Q: The target is an HD/PDEase domain-containing protein from Chitinophagaceae: MYSHQFLQLKSNVIRLLGNLDSRLTYHNVTHTLDVTEMAEKIARAENITNEKTLFLLKVAALYHDTGFLKVYKGHEEKSCTIFLEETRSYSFSQEDNDLILGLIMATRIPQNPKTHLQQIICDADLDYLGREDFSVIADNLFQESLNYGFVSSKEEWDDIQLNFIKNHHYHTLTSKQWREPVMQKHYSMLATH

The starting minibinder is: MTDEEFIARLQNLIRRFEKFFGYPPDIDPAFFFANNDDDSSDAWLYQMFLVLYKRLLRKYLRR

Here is the predicted structure of the unmutated complex.
């Protein structure tokens, strides 16, 4: 039952994200699907087995960046609005909506998750920092930052990235075990330049 | 760099980020957060601004 609803929602979000500004080389459908997949993997490793809970988490991950269709600044709040508008015909209770909105809002930077599920989606959102594909994905964010004019050079980007990684700590035991050692390697390599 | 170069580059950096905030960001975080909610979008953008301001300040102080 939930798997059919999820595939329908996923198909709808992929269609929506086809309208993203081409300058968004990181905040795109690939990122959204990566976060959705990693949120489920982390949740299961955190011993979350309730199928409805996993479904609601994945829905939040699926919609969490849809606000980029309209805005860069404040995209998390816009994502909440888009979620509510796009899912009006679904049978989400007020409690379901509140949980999903809280999860979407938890992805804002700096991260300050208040619940276990919020910790999970936060770790999924920044999972790439501790992975072997870090450099490829980080380059996508660099290009996006150039496209939008946040930075004017690689040197500016390197300082921003270094500061961000220095201050980031994964929240769940799972992500600390899976990702923190490799993330620290990435930090050390960047910091010795 | 000279004082004049520093001021010009700082003004340019402030203008760069003003487009995203809708107002010029203050270089003092206490003033910035006193006038804003802890909206994560503004906080993220402000952190980027501060990193670049510190980079500029380091270059200025080496003179």
């Amino acid at each position: 039952m939930y798997s059919h609803q999820f595939l329908q929602l996923k198909s709808n979000v992929i269609r929506l994200l086809g309208n993203l500004d081409s300058r968004l080389t990181y905040h795109n459908v690939t990122h959204t699907l990566d976060v959705t997949e990693m949120a489920e993997k982390i949740a299961r490793a955190e011993n979350i087995t309730n199928e409805k809970t996993l479904f609601l988490l994945k829905v939040a991950a699926l919609y969490h960046d849809t606000g980029f269709l309209k805005v860069y600044k404040g995209h998390e709040e816009k994502s909440c609005t888009i979620f509510l508008e796009e899912t009006r015909s679904y049978s989400f209770s007020q409690e379901d909506n509140d949980l999903i909105l809280g999860l979407i809002m938890a992805t804002r930077i700096p991260q300050n998750p208040k619940t276990h599920l919020q910790q999970i989606i936060c770790d999924a959102d920044l999972d790439y920092l501790g992975r072997e594909d870090f450099s490829v994905i980080a380059d996508n964010l660099f290009q996006e930052s150039l496209n939008y004019g946040f930075v004017s050079s690689k040197e500016e980007w390197d300082d921003i990235q270094l500061n961000f990684i220095k201050n980031h700590h994964y929240h769940t035991l799972t992500s600390k075990q899976w990702r923190e050692p490799v993330m620290q390697k990435h930090y050390s390599m960047l910091a010795t330049h | 760099m000279t004082d004049e170069e520093f001021i010009a580059r700082l003004q340019n950096l402030i203008r760069r980020f003003e487009k995203f905030f809708g107002y010029p960001p203050d270089i003092d975080p206490a003033f910035f957060f006193a006038n804003n909610d802890d909206d994560s979008s503004d906080a993220w953008l402000y952190q980027m601004f501060l990193v670049l301001y510190k980079r500029l300040l380091r270059k200025y102080l080496r003179r």

A: All structures and binding outcomes here are computed predictions, not measurements.

Q: True or false: isoleucine in place of the binder's Phe20, with alanine in place of Ser40, would favor binding.

A: False; predicted binding weakens, and the starting design remains the template. Phe20, in the first helix, rests against the target's loop residues Gly149 and Phe150, while Ser40, in the third, only grazes target Arg108. The mutant cannot be placed reliably, and the swaps' effects cannot be separated.

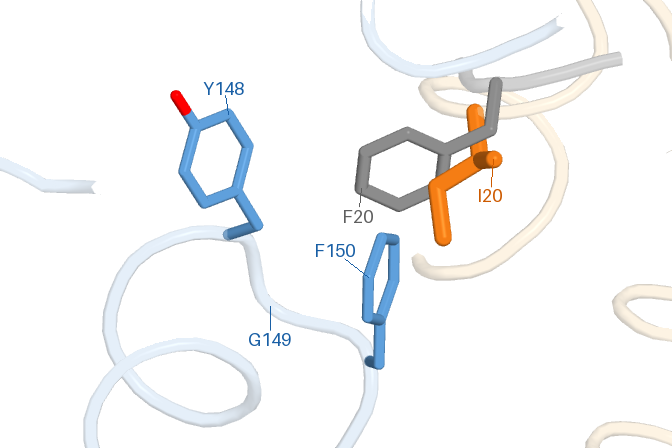
Isoleucine in place of Phe20 near target Tyr148, Gly149 and Phe150, with the old side chain gray, the new orange and target residues blue. Here and below, any dashes link polar atoms that lie close in one sampled model; only those that persist from model to model count as bonds in the text.

Q: True or false: alanine in place of Phe20, alone, changes binding very little.

A: False; predicted binding deteriorates sharply, with no dependable bound structure. A methyl group presumably cannot cover target Phe150 as the aromatic ring does.

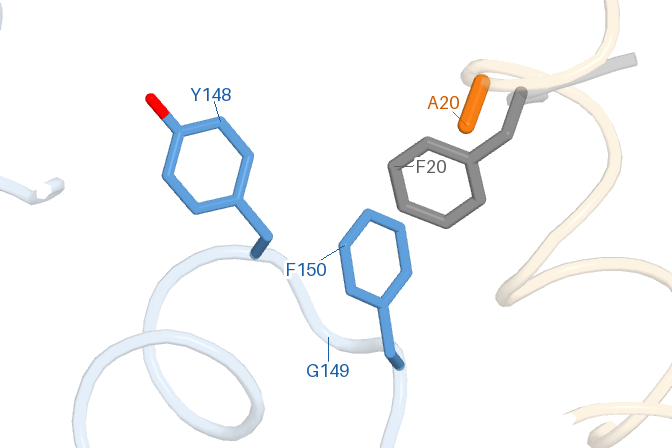
Alanine in place of Phe20, with target Tyr148, Gly149 and Phe150.

Q: How does glutamate in place of Asn12, with leucine in place of Phe21, stack up against the template?

A: Ahead in predicted binding, so this mutant becomes the template. Position 12 makes no lasting contact either way, and Leu21 keeps the backbone hydrogen bond to target Lys73. Binder Phe20 trades Gly149 for Tyr148, Trp44 gains Ile160, Leu45 gains Tyr72, and Arg55 loses Glu155. Better hydrophobic packing may explain the gain, but neither swap is isolated.

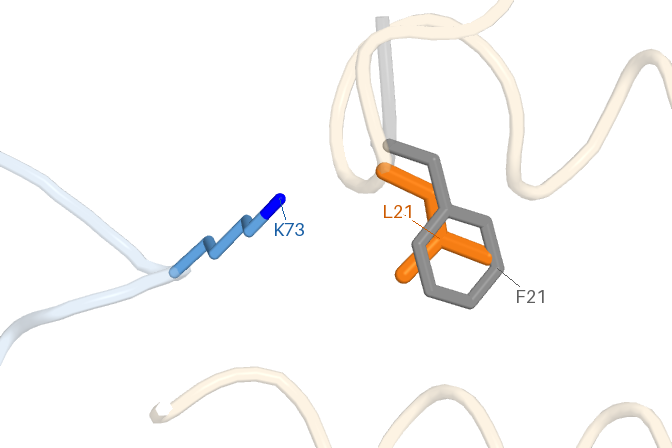
Leucine in place of Phe21, with target Lys73.

Q: True or false: alanine in place of Phe20, with phenylalanine in place of Leu45, would favor binding.

A: False; it is predicted to disfavor binding strongly and has no credible placement. In the template, both residues touch target Tyr72 and Phe150, and Phe20 also reaches Tyr148. Ala20 is damaging alone, so this says little about Phe45.

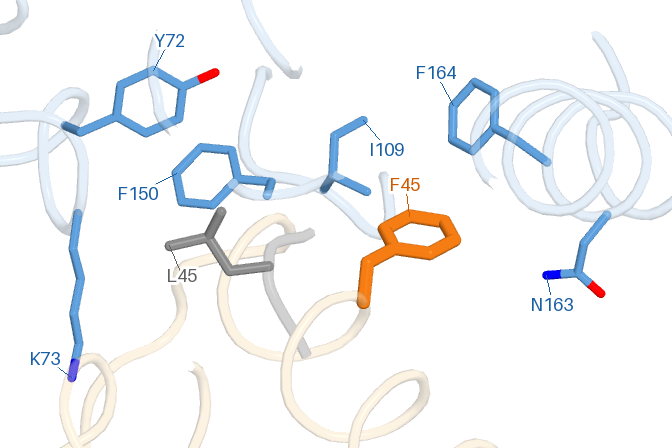
Phenylalanine in place of Leu45, overlaid on the template's pose, with target Tyr72, Lys73 and Phe150.

Q: True or false: asparagine in place of Arg16, with glutamate in place of Leu21, changes binding very little.

A: False; modelled binding falls steeply, and the arrangement becomes uncertain. Binder Arg16 hydrogen-bonds to the target's Phe150 backbone and Ser152 and forms a salt bridge with Glu156. Short, neutral asparagine probably cannot replace it, though putting a charge at 21, whose backbone bonds to Lys73, may also hurt.

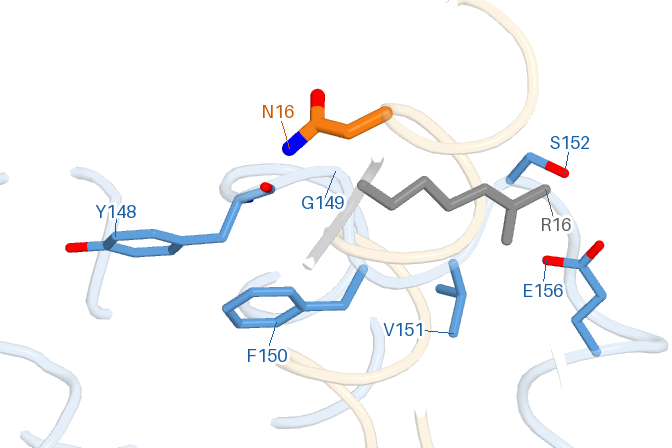
Asparagine in place of Arg16, overlaid on the template's pose, with target Phe150, Ser152 and Glu156.

Q: How does proline in place of Ser40, with phenylalanine in place of Leu45, compare?

A: It comes out ahead in the predictions and becomes the template. Pro40 meets target Arg108, where serine had no stable contact, and Phe45 adds Lys73 to leucine's partners, Tyr72 and Phe150. The backbone bond to Lys73 shifts from binder Leu21 to Phe20, which leaves Tyr148, while Ser41 gains Lys73 and Arg55 regains Glu155. Proline may steady the third helix's start and the ring may fill its aromatic surroundings better; either could be responsible.

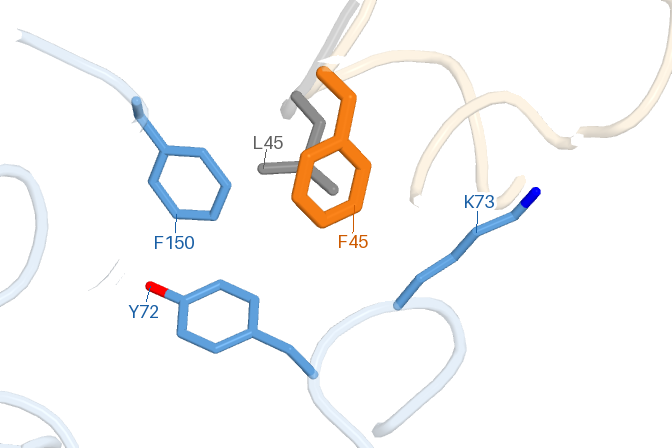
Phenylalanine in place of Leu45, with target Tyr72, Lys73 and Phe150.

Q: True or false: serine in place of Met48, with isoleucine in place of Val51, would favor binding.

A: False; expected binding is much weaker. Yet position 48 still touches target Phe150 and Ile160, and 51 still touches Asp159, Ile160 and Asn163. Binder Trp44 gains Phe150 and Ser41 loses Lys73. These contacts hardly explain the drop; small, polar serine may cover the greasy patch poorly, or isoleucine may crowd it.

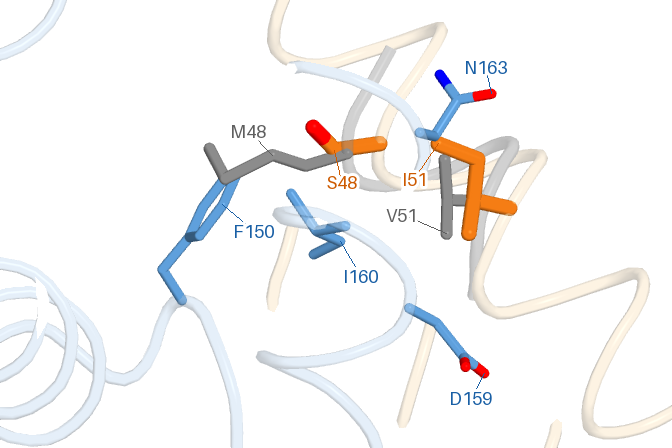
Serine in place of Met48 and isoleucine in place of Val51, with target Phe150, Asp159, Ile160 and Asn163.

Q: True or false: arginine in place of Phe20, with aspartate in place of Leu52, changes binding very little.

A: False; predicted binding deteriorates, and the binder sits differently. Arg20 holds none of phenylalanine's contacts with target Lys73 and Phe150. Leu52 lies against target Glu156 and Ile160, whereas Asp52 lands by Thr81, pairs with Lys78 and approaches the like-charged Glu77. Charges seem poor substitutes for this hydrophobic pair.

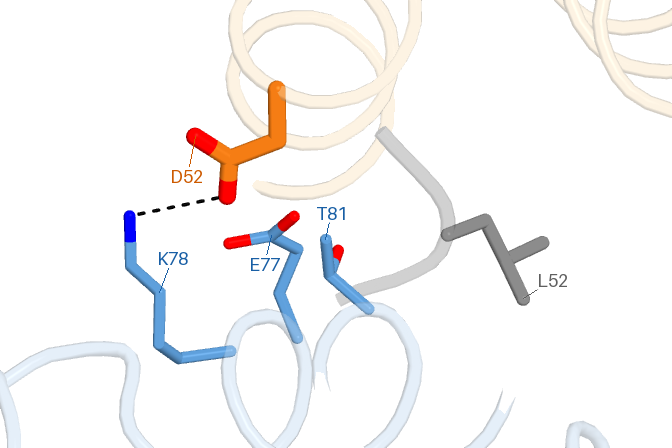
Aspartate in place of Leu52, the old binder overlaid on the new pose, with target Glu77, Lys78 and Thr81.

Q: Where does leucine in place of Phe45, with glutamate in place of Gln47, stand?

A: Far behind in predicted binding, without a trustworthy complex. The ring that meets target Tyr72, Lys73 and Phe150 is gone, and a charge replaces a glutamine that skims Asn163. Earlier templates accommodate Leu45, so suspicion falls on Glu47 or the combination.

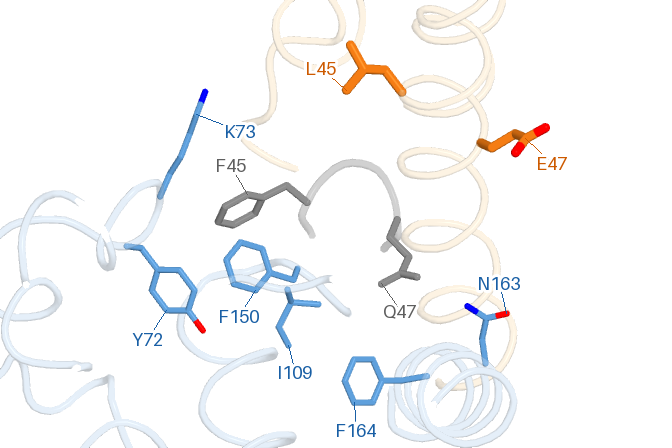
Leucine in place of Phe45 and glutamate in place of Gln47, overlaid on the template's pose, with target Tyr72, Lys73, Phe150 and Asn163.

Q: True or false: aspartate in place of Ser41 would favor binding.

A: True, by prediction, and this mutant becomes the template. Serine touches only target Lys73; aspartate keeps that, reaches Gly74 and forms a salt bridge with Arg108. The attraction apparently outweighs repulsion from the target's nearby Glu76 and Glu77.

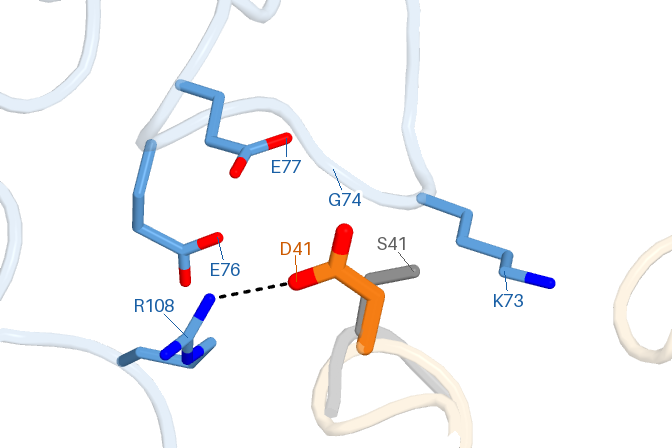
Aspartate in place of Ser41, with target Lys73, Gly74, Glu76, Glu77 and Arg108.

Q: True or false: glutamate in place of Arg9, with methionine in place of Gln47, changes binding very little.

A: True; computed binding is about level, and the template stays. Position 9 has no persistent partner either way, and 47 goes from brushing target Asn163 to brushing Phe164. Binder Trp44 loses Ile109 and Ile160 with no evident net cost.

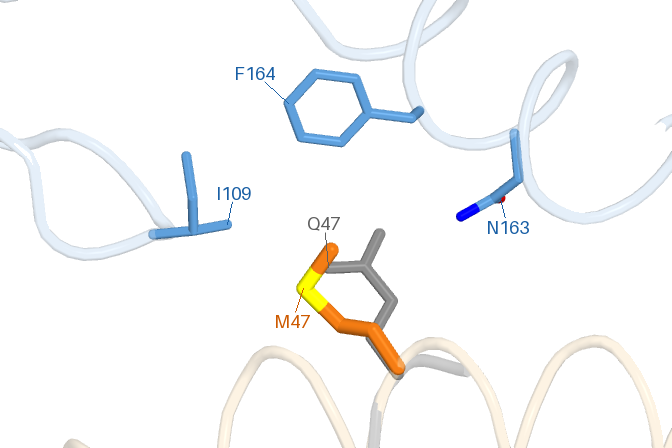
Methionine in place of Gln47, with target Ile109, Asn163 and Phe164.

Q: How does alanine in place of both Phe20 and Val51 stack up?

A: Far behind, with no reliable fit predicted. The swaps remove the ring against target Phe150 and trim the side chain against Asp159, Ile160 and Asn163. Losing Phe20 could suffice, so valine's share is unknown.

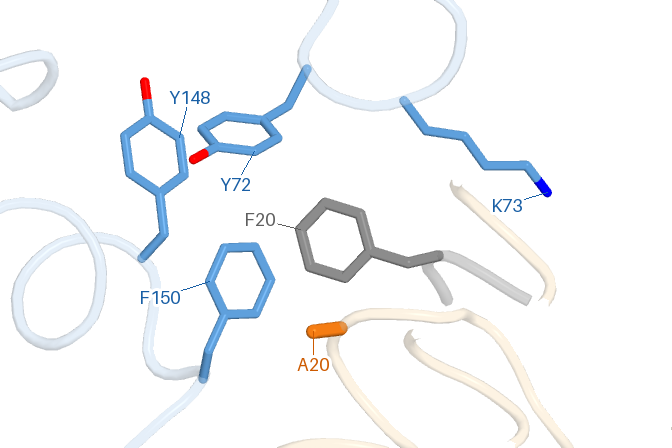
Alanine in place of Phe20, overlaid on the template's pose, with target Tyr72, Lys73, Tyr148 and Phe150.

Q: True or false: glutamate in place of Ala30, with methionine in place of Gln47, would favor binding.

A: False; predicted binding drops heavily and the placement is doubtful. Contacts offer no explanation: Ala30, in the second helix, has no regular target partner, and Gln47 only grazes target Asn163. Since Met47 is tolerated alongside Glu9, Glu30 may be disturbing the binder's own fold.

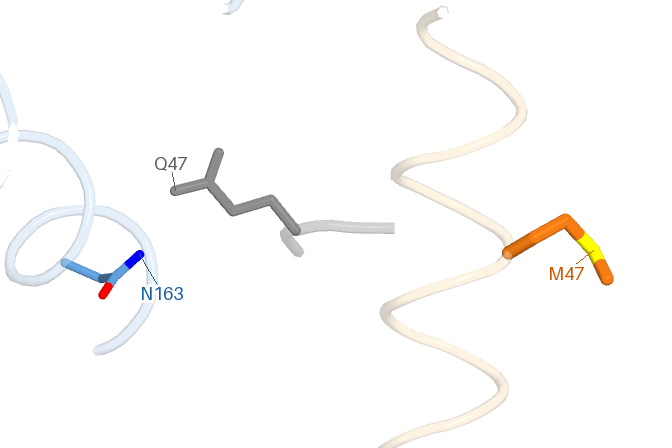
Methionine in place of Gln47, overlaid on the template's pose, with target Asn163.

Q: True or false: alanine in place of Phe20, with methionine in place of Gln47, changes binding very little.

A: False; modelled binding is far poorer, with no settled arrangement. Position 47 is marginal to the interface, so losing the ring beside target Phe150 is the likelier cause.

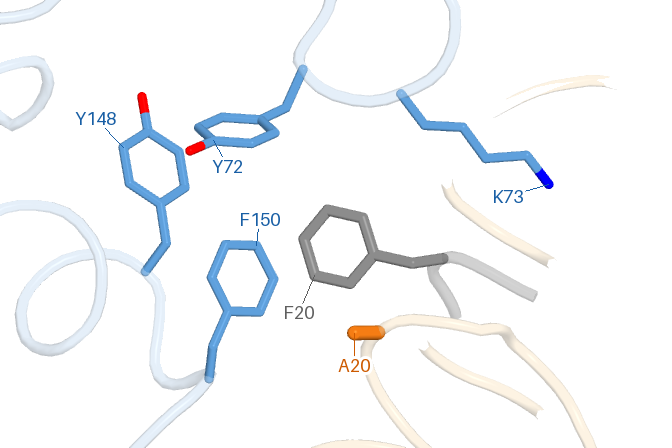
Alanine in place of Phe20, overlaid on the template's pose, with target Tyr72, Lys73, Tyr148 and Phe150.

Q: How does asparagine in place of Asp41, with tyrosine in place of Gln47, fare?

A: It trails badly in predicted binding and cannot be positioned with confidence. Asparagine lacks the charge that pairs with target Arg108. But earlier templates manage with neutral Ser41, so bulky tyrosine near target Asn163 may contribute.

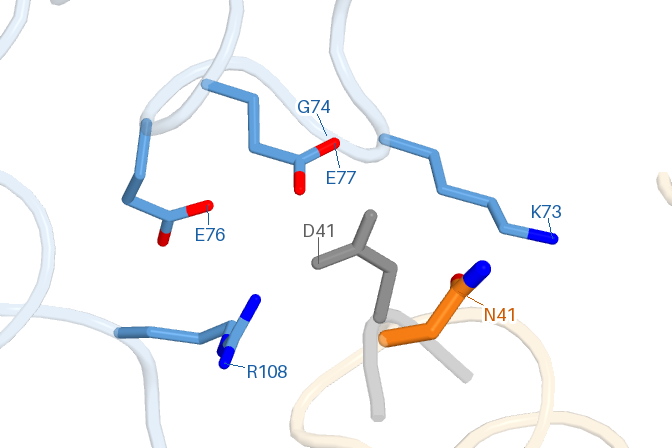
Asparagine in place of Asp41, overlaid on the template's pose, with target Lys73, Gly74, Glu76, Glu77 and Arg108.

Q: True or false: alanine in place of Phe20, alone on the current template, would favor binding.

A: False; it is predicted to disfavor binding greatly, again leaving no convincing complex. The gains elsewhere apparently cannot replace Phe20, which bonds to target Lys73 through its backbone and leans on Phe150.

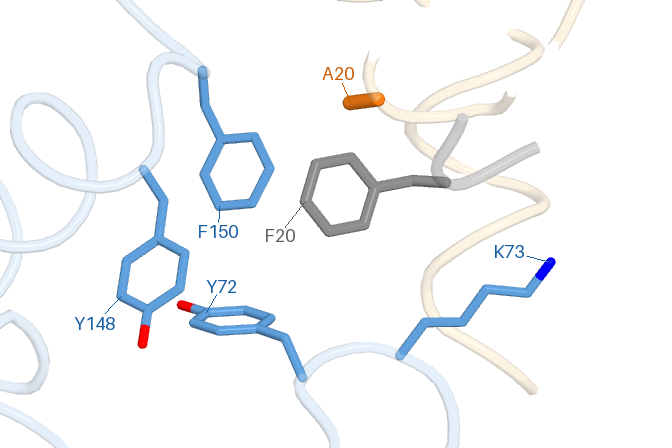
Alanine in place of Phe20, overlaid on the template's pose, with target Tyr72, Lys73, Tyr148 and Phe150.

Q: True or false: arginine in place of Asp39 changes binding very little.

A: False; expected binding deteriorates severely, and the binder's position is unresolved. Asp39, in the loop before the third helix, forms a salt bridge with target Lys73. Reversing its charge probably turns attraction into repulsion.

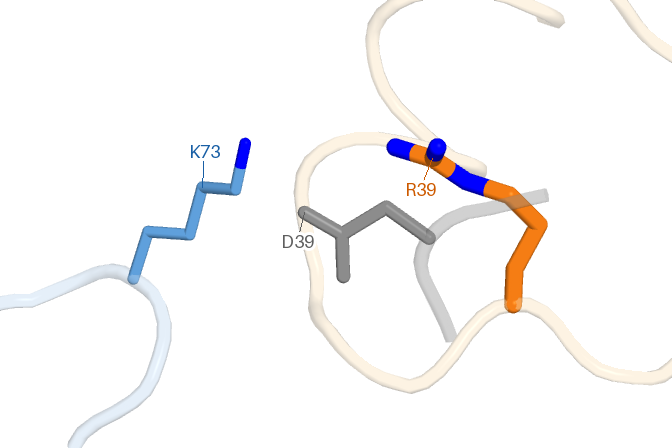
Arginine in place of Asp39, overlaid on the template's pose, with target Lys73.

Q: Which design is best overall?

A: The template carrying Glu12, Leu21, Pro40, Asp41 and Phe45. It has a confidently modelled interface and far better predicted binding than the start: MTDEEFIARLQELIRRFEKFLGYPPDIDPAFFFANNDDDPDDAWFYQMFLVLYKRLLRKYLRR

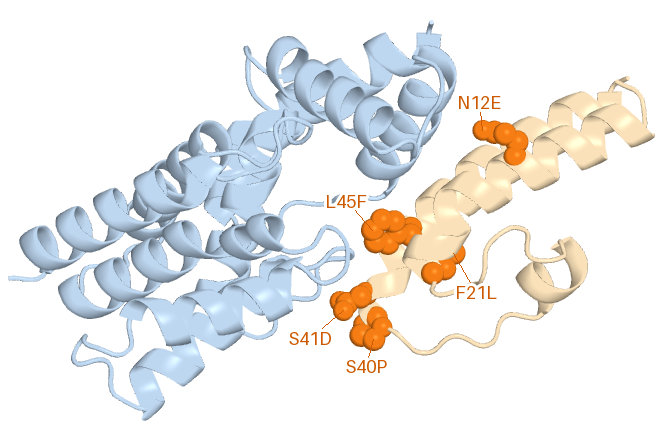
The final complex, target pale blue and binder pale orange, with side chains that differ from the start as orange spheres.

Q: What does this target want from a binder?

A: The predictions favor hydrophobic cover for target Phe150, Ile160 and their neighbors. Binder Phe20 has the clearest support, joined by Phe17, Trp44, Phe45, Met48, Val51 and Leu52, though these are not individually tested.

Around that core they favor complementary charges: binder Asp39 and Asp42 for target Lys73, Asp41 for Arg108, Arg16 for Glu156, and Arg55 for Asp159. Proline suits position 40, at least alongside Phe45.

They argue most directly against shrinking Phe20 or making position 39 positive. Paired swaps also caution against polar residues at 48 and 52, losing Arg16, and glutamate at 30, even though that position makes no steady contact with the target.